Designing an antibody Fv against a Lar family protein

The target was a Lar family restriction alleviation protein from Alcaligenaceae.

Target sequence: MADLKTCPFCGCPAFIIPVARDWWSLRADHHEECIFPEDHRIDVPQTPEQLDLLIRDWNRRATTDNKEQ

Starting Fv, numbered sequentially along each chain: VH: EVQLVESGGGLVQPGGSLRLSCAASGFTFSKSVMHWVRQAPGKGLEWVASIITFNGNAYYADSVKGRFTISADTSKNTAYLQMNSLRAEDTAVYYCARYGLHYSYGYTLTLTYWGQGTLVTVSS VL: DIQMTQSPSSLSASVGDRVTITCRASQDILPWLAWYQQKPGKAPKLLIYSADNLESGVPSRFSGSRSGTDFTLTISSLQPEDFATYYCQQHPSFTPEATFGQGTKVEIK

Folding the sequences together gives this model.
């Protein structure tokens, strides 16, 4: 599994698990003050392409440093 | 009912400073991502800055980095935009906005809630 | 960074016409795209989230769809109150920034 960055809003660790026969589910142990609720999850079809896109999208950060460029 | 009310806009000379406020109600402010989005006359929407209210982490568009500071005071349910070294191109209506949470194939964030906007004019 | 390219930049149409506006992402963004309507002098209003889900209170003549990186907003029968500028916005669930397409102005003939 490629390295997942922490949640961009609360900094918690994230992980991807297989769920049901044919889905990937990204989950995280969100801090109680996070904008995402405890049951936050992102489910995509269980294909290599969808897994790569999920990881890429989760790891994408708005301008990795919003301080002076 | 979610309400966002901007204030603090006005006329200011180039190089000047102005502080915008966004008074918020109807939601848990400490669990929010708050935004400033501006719109120059006759132009499109431009994201300016965002803040994660519970930890104060802030994010800025390249056009305003080093000049603008977003902040939040959770005891007052208010977000702020401190604008320094203002330029003519900063002339715009400034909207306060908040992410709303929607579920479809997973939780997603959209700019569901907007204030009415406050006009900032930077002119000699 | 993901770039959103909106087309057309403007259009004119008659009441009752079917209007289609497109937004193309520079890379795959899954279905995470929102559409906003903005009338002159007003704040933007969310119409559609996650490509094809109508926000509460939005008339059913509005719909959204996705084909790969191409996203479409359709107004099935244009009404006079639909004169507005429409913006797409990529909203990945995971970033604090909120960037927009350049907008499409819809003028009623």
């Amino acid at each position: 599994m490629a390295d997942l960055k922490t949640c961009p809003f609360c900094g918690c660790p994230a992980f991807i698990i297989p769920v049901a026969r044919d889905w990937w589910s990204l989950r995280a142990d969100h801090h109680e003050e996070c904008i995402f609720p405890e049951d936050h999850r992102i489910d995509v079809p269980q294909t290599p392409e969808q897994l790569d896109l999920l990881i890429r999208d989760w790891n994408r950060r708005a301008t990795t440093d919003n301080k002076e460029q | 009912e979610v309400q966002l009310v901007e204030s603090g806009g006005g006329l200011v000379q180039p190089g000047g400073s102005l502080r915008l406020s966004c008074a918020a109600s109807g939601f848990t402010f400490s669990k929010s991502v708050m935004h400033w989005v501006r719109q120059a006359p006759g132009k499109g929407l431009e994201w300016v800055a965002s803040i994660i209210t519970f930890n104060g982490n802030a994010y800025y568009a390249d056009s305003v980095k080093g000049r603008f500071t977003i902040s939040a005071d959770t005891s007052k349910n208010t977000a702020y935009l401190q604008m320094n070294s203002l330029r003519a191109e900063d002339t715009a209506v400034y909207y306060c906005a908040r992410y709303g949470l929607h579920y479809s194939y997973g939780y997603t964030l959209t700019l569901t809630y907007w204030g009415q906007g406050t006009l900032v004019t930077v002119s000699s | 960074d993901i770039q959103m390219t909106q087309s057309p930049s403007s259009l004119s149409a008659s009441v009752g016409d079917r209007v289609t506006i497109t937004c193309r992402a520079s890379q795959d963004i899954l279905p995470w795209l929102a559409w906003y309507q903005q009338k002159p002098g007003k704040a933007p209003k969310l119409l559609i989230y996650s490509a094809d889900n109508l926000e509460s209170g939005v008339p059913s003549r509005f719909s959204g769809s996705r084909s790969g990186t191409d996203f479409t907003l359709t107004i099935s029968s244009l009404q006079p109150e639909d004169f507005a500028t429409y913006y797409c916005q990529q909203h990945p669930s995971f970033t604090p920034e909120a960037t927009f397409g350049q907008g499409t102005k819809v003028e009623i003939k």

All structures and binding outcomes here were computed, with no laboratory measurement behind them.

The first step was VH V33R/VL L30A. VH V33, in CDR-H1, lay against target F9 and I35, and VL L30, in CDR-L1, against target L53. Predicted affinity fell, and the starting design remained the incumbent. The variant could not be placed reliably, but a long, charged arginine probably suited that hydrophobic patch poorly, and alanine offered less surface than leucine.

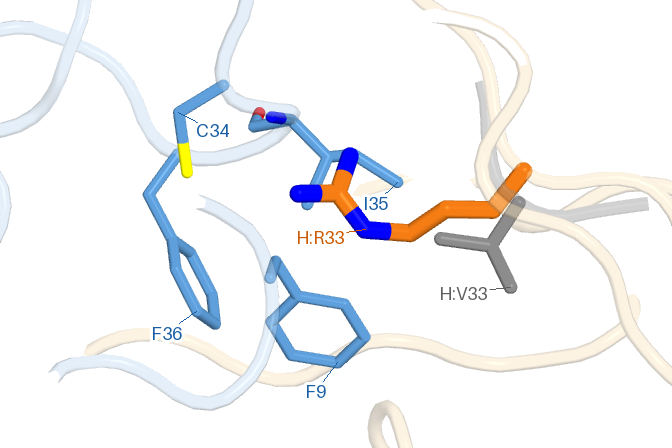
VH V33R, laid onto the earlier pose near target F9 and I35, with the old side chain gray, the new one orange and target residues blue. Each close-up shows one of several predicted models, with close polar atoms joined by dashes; a bond that most other predictions lack is treated as absent in the text.

Step two, VH Y105R/G106L, altered CDR-H3, where the tyrosine grazed target I42 and D43 and the glycine grazed R41 and I42. Computed binding held about level, and neither change was kept. The arginine reached target W23 and the leucine rested on I42, apparently without net benefit.

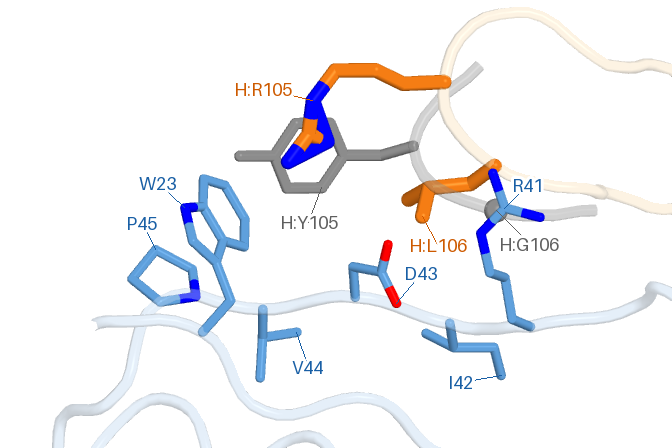
VH Y105R/G106L beside target W23, R41, I42 and D43.

Step three was VL D28Y/T95V. The CDR-L1 aspartate touched target L53, and the CDR-L3 threonine touched R60 and R61. The variant was a better predicted binder and became the incumbent. VL Y28 made a backbone hydrogen bond to target R56, and VL V95 lay against target R61. VL L30 also gained target L54 and D57, and VH Y60 met target N66. A closer fit along the target's helix may explain the gain, though neither change was isolated.

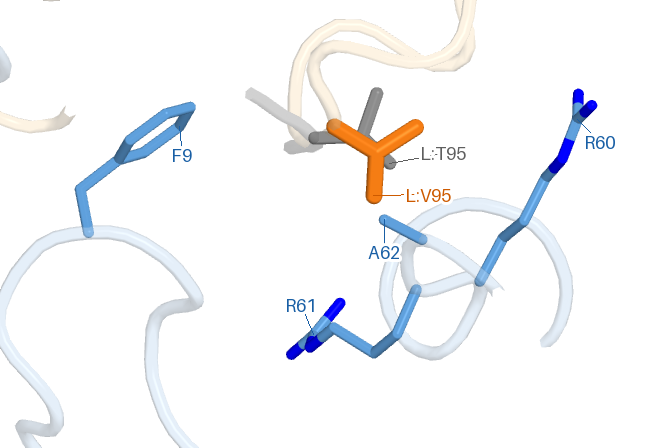
VL T95V near target F9, R60, R61 and A62.

In step four, VH I52V/G106N, the CDR-H2 isoleucine had rested on target F9, while the glycine had only skimmed R41 and I42. Predicted affinity rose, and both changes carried forward. Valine kept the F9 contact, and asparagine met target I42 and hydrogen-bonded to the D43 backbone. VH Y59 and VH Y107 gained bonds to the target's P8 backbone and D39 respectively, although VH Y105 lost a backbone bond to target D43. An amide can pair with an exposed strand edge, which may be what the earlier leucine lacked.

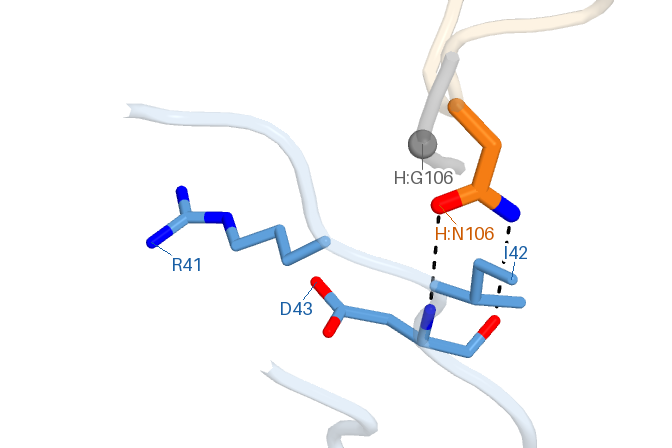
VH G106N alongside target R41, I42 and D43.

Step five introduced tyrosines: VH L109Y/VL L30Y/VL F94Y. VH L109, in CDR-H3, touched target F9, I35 and F36, and VL L30 touched target L53, L54 and D57. VL F94, in CDR-L3, sat among target P8, F36, I42, D57 and W58. Computed binding went down sharply, and the incumbent stayed. No dependable complex emerged, but these largely nonpolar sites may have lacked room for extra bulk and hydroxyl groups.

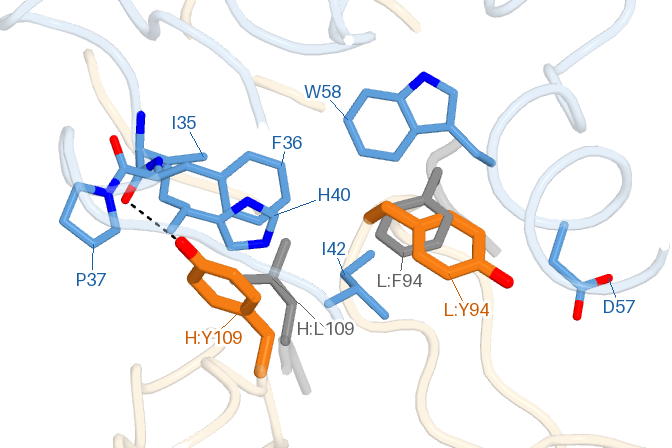
VL F94Y/VH L109Y among target I35, F36, I42, D57 and W58.

Step six was VH V33G/VH Y99H/VL L30V. VH V33 and the CDR-H3 residue Y99 both covered target F9 and I35, while VL L30 lay along the target's helix. This was a much poorer predicted binder and was discarded. Its binding position was uncertain, though all three changes removed hydrophobic surface, a plausible cause.

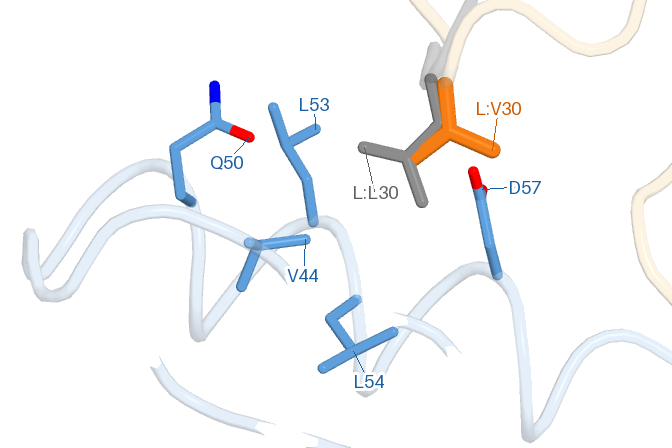
VL L30V facing target L53, L54 and D57.

Step seven, VH N106G/VL V95T, restored two starting residues. The asparagine had engaged target I42 and the D43 backbone, and the valine R60 and R61. Predicted affinity fell, so both stayed in the incumbent. Glycine and threonine made only glancing contacts, VH L101 lost target P37, and VH Y107 lost contacts with target D39. One or both of the replaced residues probably helped seat the neighbouring loop residues.

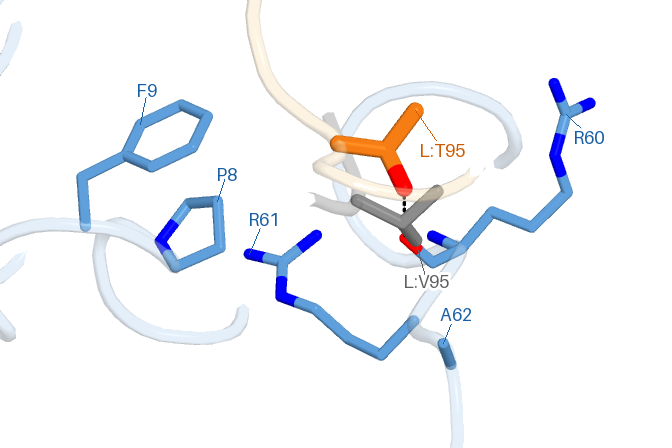
VL V95T near target P8, F9, R60 and R61.

Step eight was VH F54Y/VL L30A. The CDR-H2 phenylalanine nestled against target C10, H31 and E33, and the leucine against L53, L54 and D57. The pair was predicted to diminish binding greatly and was dropped. With no trustworthy placement, the cause could have been the added hydroxyl, the shortened leucine or both.

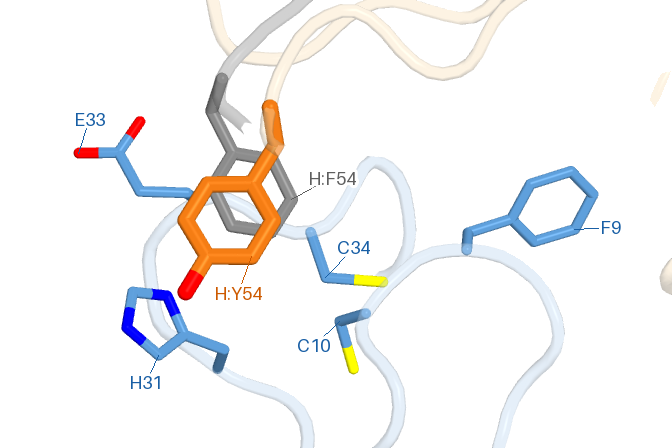
VH F54Y beside target C10, H31 and E33.

Step nine was VH N57M/Y105V. The CDR-H2 asparagine brushed target F9, and the tyrosine by now had no lasting contact. Computed binding went up, making this the incumbent. Methionine only brushed target P8 and F9, and valine found no steady partner, so the direct contacts did not explain the gain. Elsewhere, VH K65 bonded to the target's T63 backbone and VL V95 reached target A62, while VL P96 left target F9.

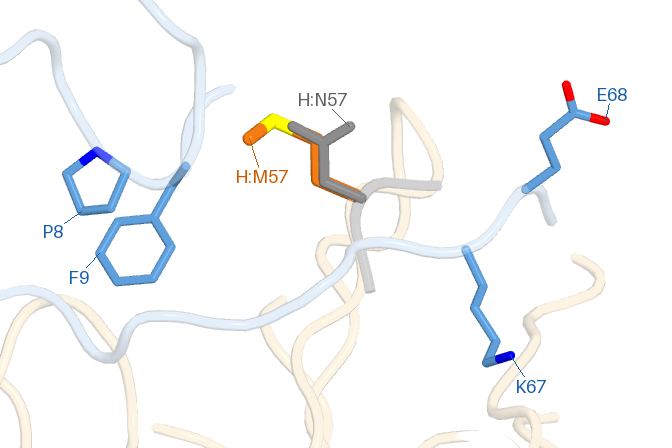
VH N57M near target P8, F9, K67 and E68.

Step ten, VH Y59Q/Y103D, replaced a CDR-H2 tyrosine bonded to the target's P8 backbone and a CDR-H3 tyrosine with no stable contact. Predicted affinity was essentially unchanged, and the incumbent stood. Glutamine grazed target A62 and K67, and aspartate remained free. A new hydrogen bond from VH S30 to target E33 may have offset the lost one.

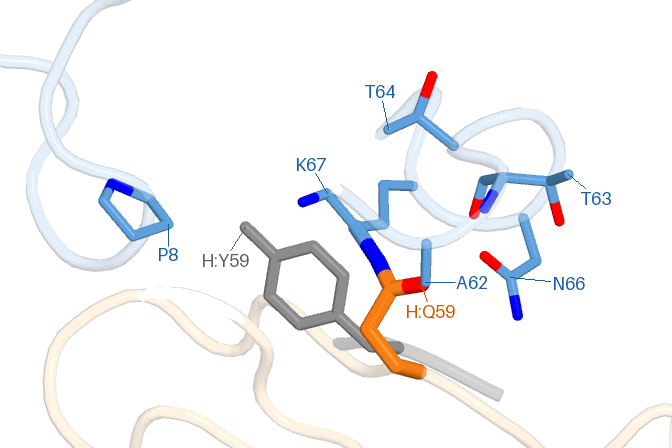
VH Y59Q with target P8, A62 and K67.

Step eleven was VH K31R/V33M/Y107F. The CDR-H1 lysine touched target E33 and bonded to the E32 backbone, and the valine covered F9 and I35. The CDR-H3 tyrosine spanned target P37, D39, H40 and R41, hydrogen-bonding to D39 and R41. The set was expected to reduce affinity and was not kept. Arginine added a bond to the target's C34 backbone, but methionine lost I35, and phenylalanine kept the ring contacts without any of the hydrogen bonds. Those losses probably outweighed the addition.

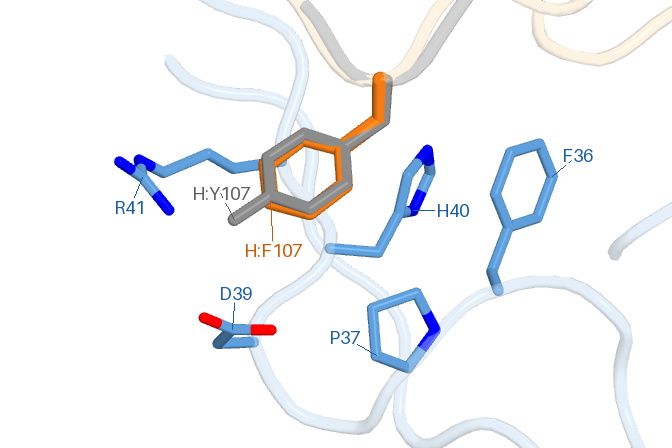
VH Y107F against target F36, P37, D39, H40 and R41.

Step twelve, VH V52I/V105Y/N106G, brought back three original residues. VH V52 had touched target F9, VH V105 nothing consistently, and VH N106 target I42 and D43. Predicted affinity fell steeply, leaving the incumbent in place. Isoleucine kept target F9, and tyrosine met W23 and bonded to the D43 backbone, but glycine hardly reached the target. As in step seven, the VH L101 contact with target P37 and a VH Y107 bond to target D39 disappeared, suggesting that VH N106 helped organize CDR-H3.

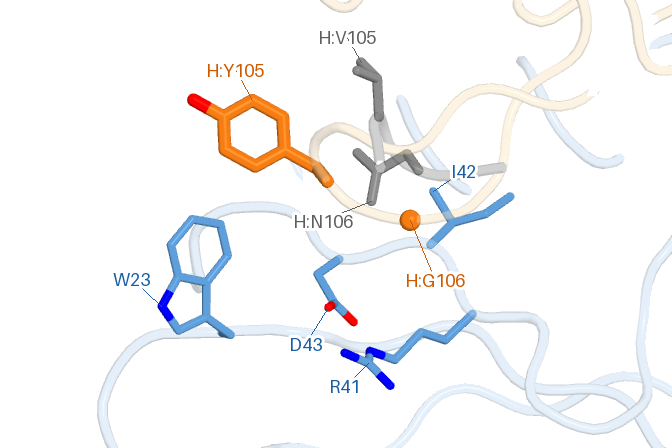
VH N106G/V105Y beside target W23, R41, I42 and D43.

Step thirteen was VH Y99W/VL F94L. The tyrosine lay on target F9 and I35, and the phenylalanine occupied the site lined by P8, F36, I42, D57 and W58. The result was a far poorer predicted binder and was set aside. Tryptophan kept both partners, whereas leucine retained only target W58. An underfilled site seemed the likelier cause, although tryptophan's bulk may have contributed.

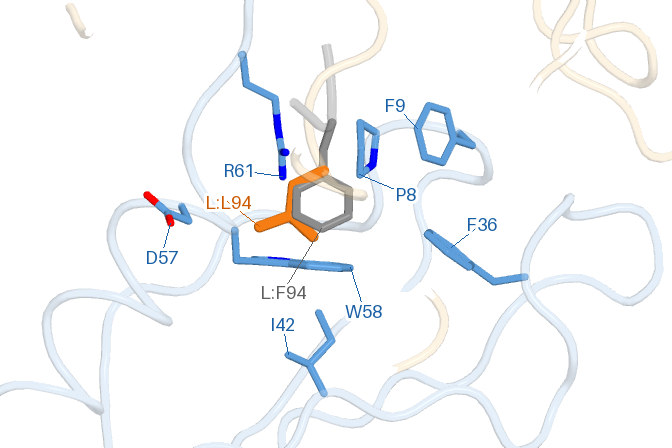
VL F94L among target P8, F36, I42, D57 and W58.

Step fourteen, VL F94H/E97V, changed the same phenylalanine and a CDR-L3 glutamate touching target A62. Computed binding went down, and the incumbent held. Valine kept that contact. Histidine retained target P8, F36 and W58 and bonded to the D57 backbone, but lost I42. A smaller, polar ring may have been only a partial substitute in this oily site.

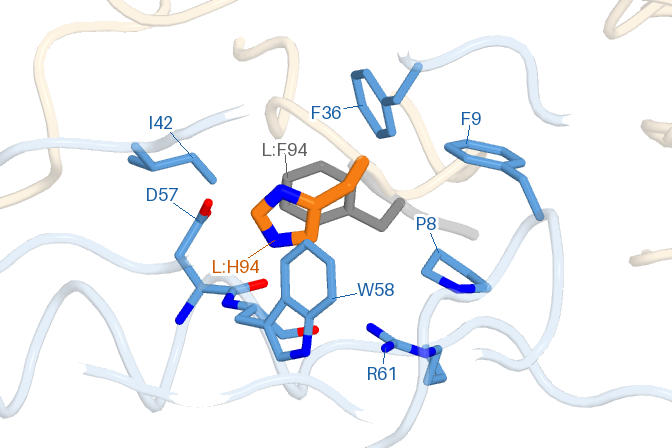
VL F94H with target P8, F36, I42, D57 and W58.

Step fifteen was VH V105S/VL Y28D/VL W32N. The valine had no regular partner, the tyrosine touched target L53 and bonded through its backbone to R56, and the CDR-L1 tryptophan touched target I42. The combination was predicted to boost binding and became the incumbent. Aspartate preserved both of the tyrosine's interactions, suggesting that the ring was dispensable. Serine and asparagine made no lasting contacts, while VL F94 gained target F9. Removing the tryptophan may have let VL settle differently, but the contacts offered no clear explanation.

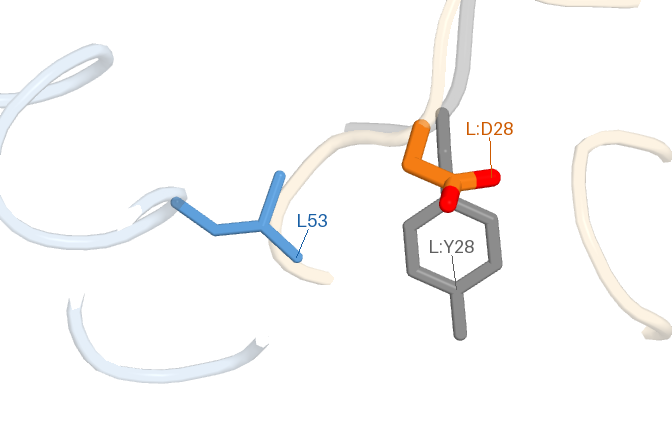
VL Y28D next to target L53.

Step sixteen was VH Y99T/VL F94A. The tyrosine still covered target F9 and I35, and the phenylalanine now rested on P8 and F9. Predicted affinity fell a long way, and neither change was retained. Threonine held only target I35, alanine touched P8 and W58, and VH Y107 lost its grip on target R41 and the D39 backbone. Taking two rings away from target F9 probably weakened the hydrophobic core.

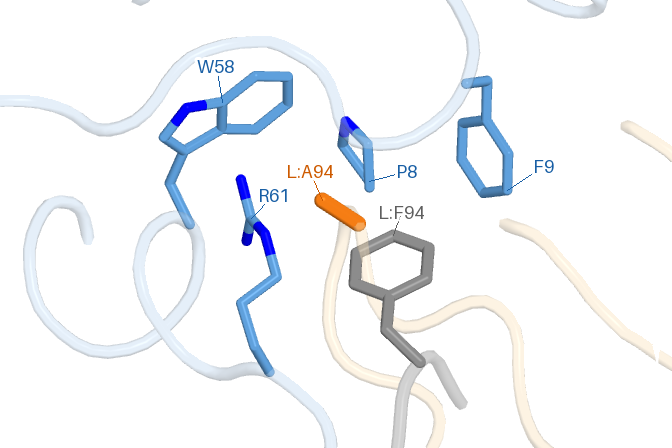
VL F94A near target P8, F9, W58 and R61, with the old binder laid onto the new pose.

Step seventeen was VH V33M/VH F54Y/VL V95F. VH V33 contacted target F9 and I35, VH F54 target C10, H31 and E33, and VL V95 target R61 and A62. Computed binding went down, and the changes were rejected. VL F95 kept the valine's partners, but methionine again lost target I35, and tyrosine held only E33. The two larger VH side chains probably fitted their sites less well.

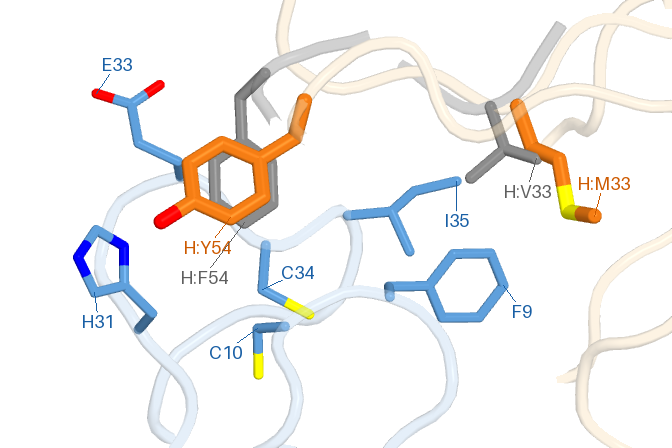
VH F54Y/V33M beside target F9, C10, H31, E33 and I35.

The best design came from step fifteen and was a far better predicted binder than the start, with a confidently modelled interface. It carried VH I52V/N57M/Y105S/G106N and VL W32N/T95V.

Final Fv: VH: EVQLVESGGGLVQPGGSLRLSCAASGFTFSKSVMHWVRQAPGKGLEWVASIVTFNGMAYYADSVKGRFTISADTSKNTAYLQMNSLRAEDTAVYYCARYGLHYSSNYTLTLTYWGQGTLVTVSS VL: DIQMTQSPSSLSASVGDRVTITCRASQDILPNLAWYQQKPGKAPKLLIYSADNLESGVPSRFSGSRSGTDFTLTISSLQPEDFATYYCQQHPSFVPEATFGQGTKVEIK

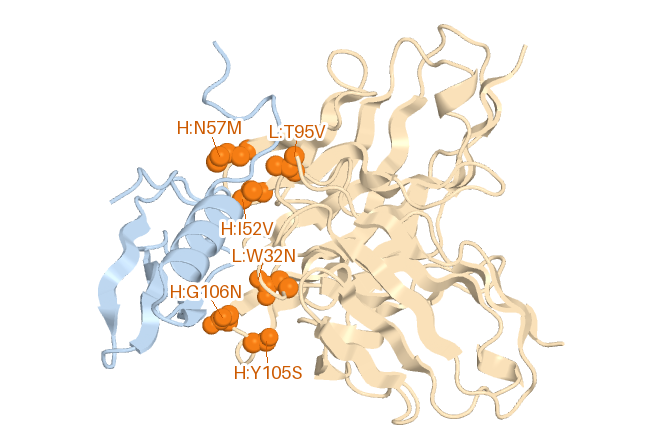
The whole final complex, with the target pale blue, the binder pale orange and side chains that differ from the start as orange spheres.

Against this target, the predictions favored a closely fitted hydrophobic cover over target P8, F9, I35 and F36, built from aliphatic VH V33, V52 and L109 and the rings of VH Y99 and VL F94. Around it, they favored VH F54 beside target C10 and H31, VL L30 on the target's helix, and VL V95 against target R61 and A62. The target's stretch from D39 to D43 suited hydrogen-bonding partners, namely the amide of VH N106 and the hydroxyl-bearing ring of VH Y107. Large side chains appeared unnecessary at VH 105, VL 28 and VL 32.

Because the changes always came in groups, each preference remained an inference. With that caveat, the predictions favored leaving the core residues at their size and polarity, and avoiding a shorter side chain at VL 30, hydroxyls on VH F54 or VL F94, phenylalanine at VH 107 and glycine at VH 106.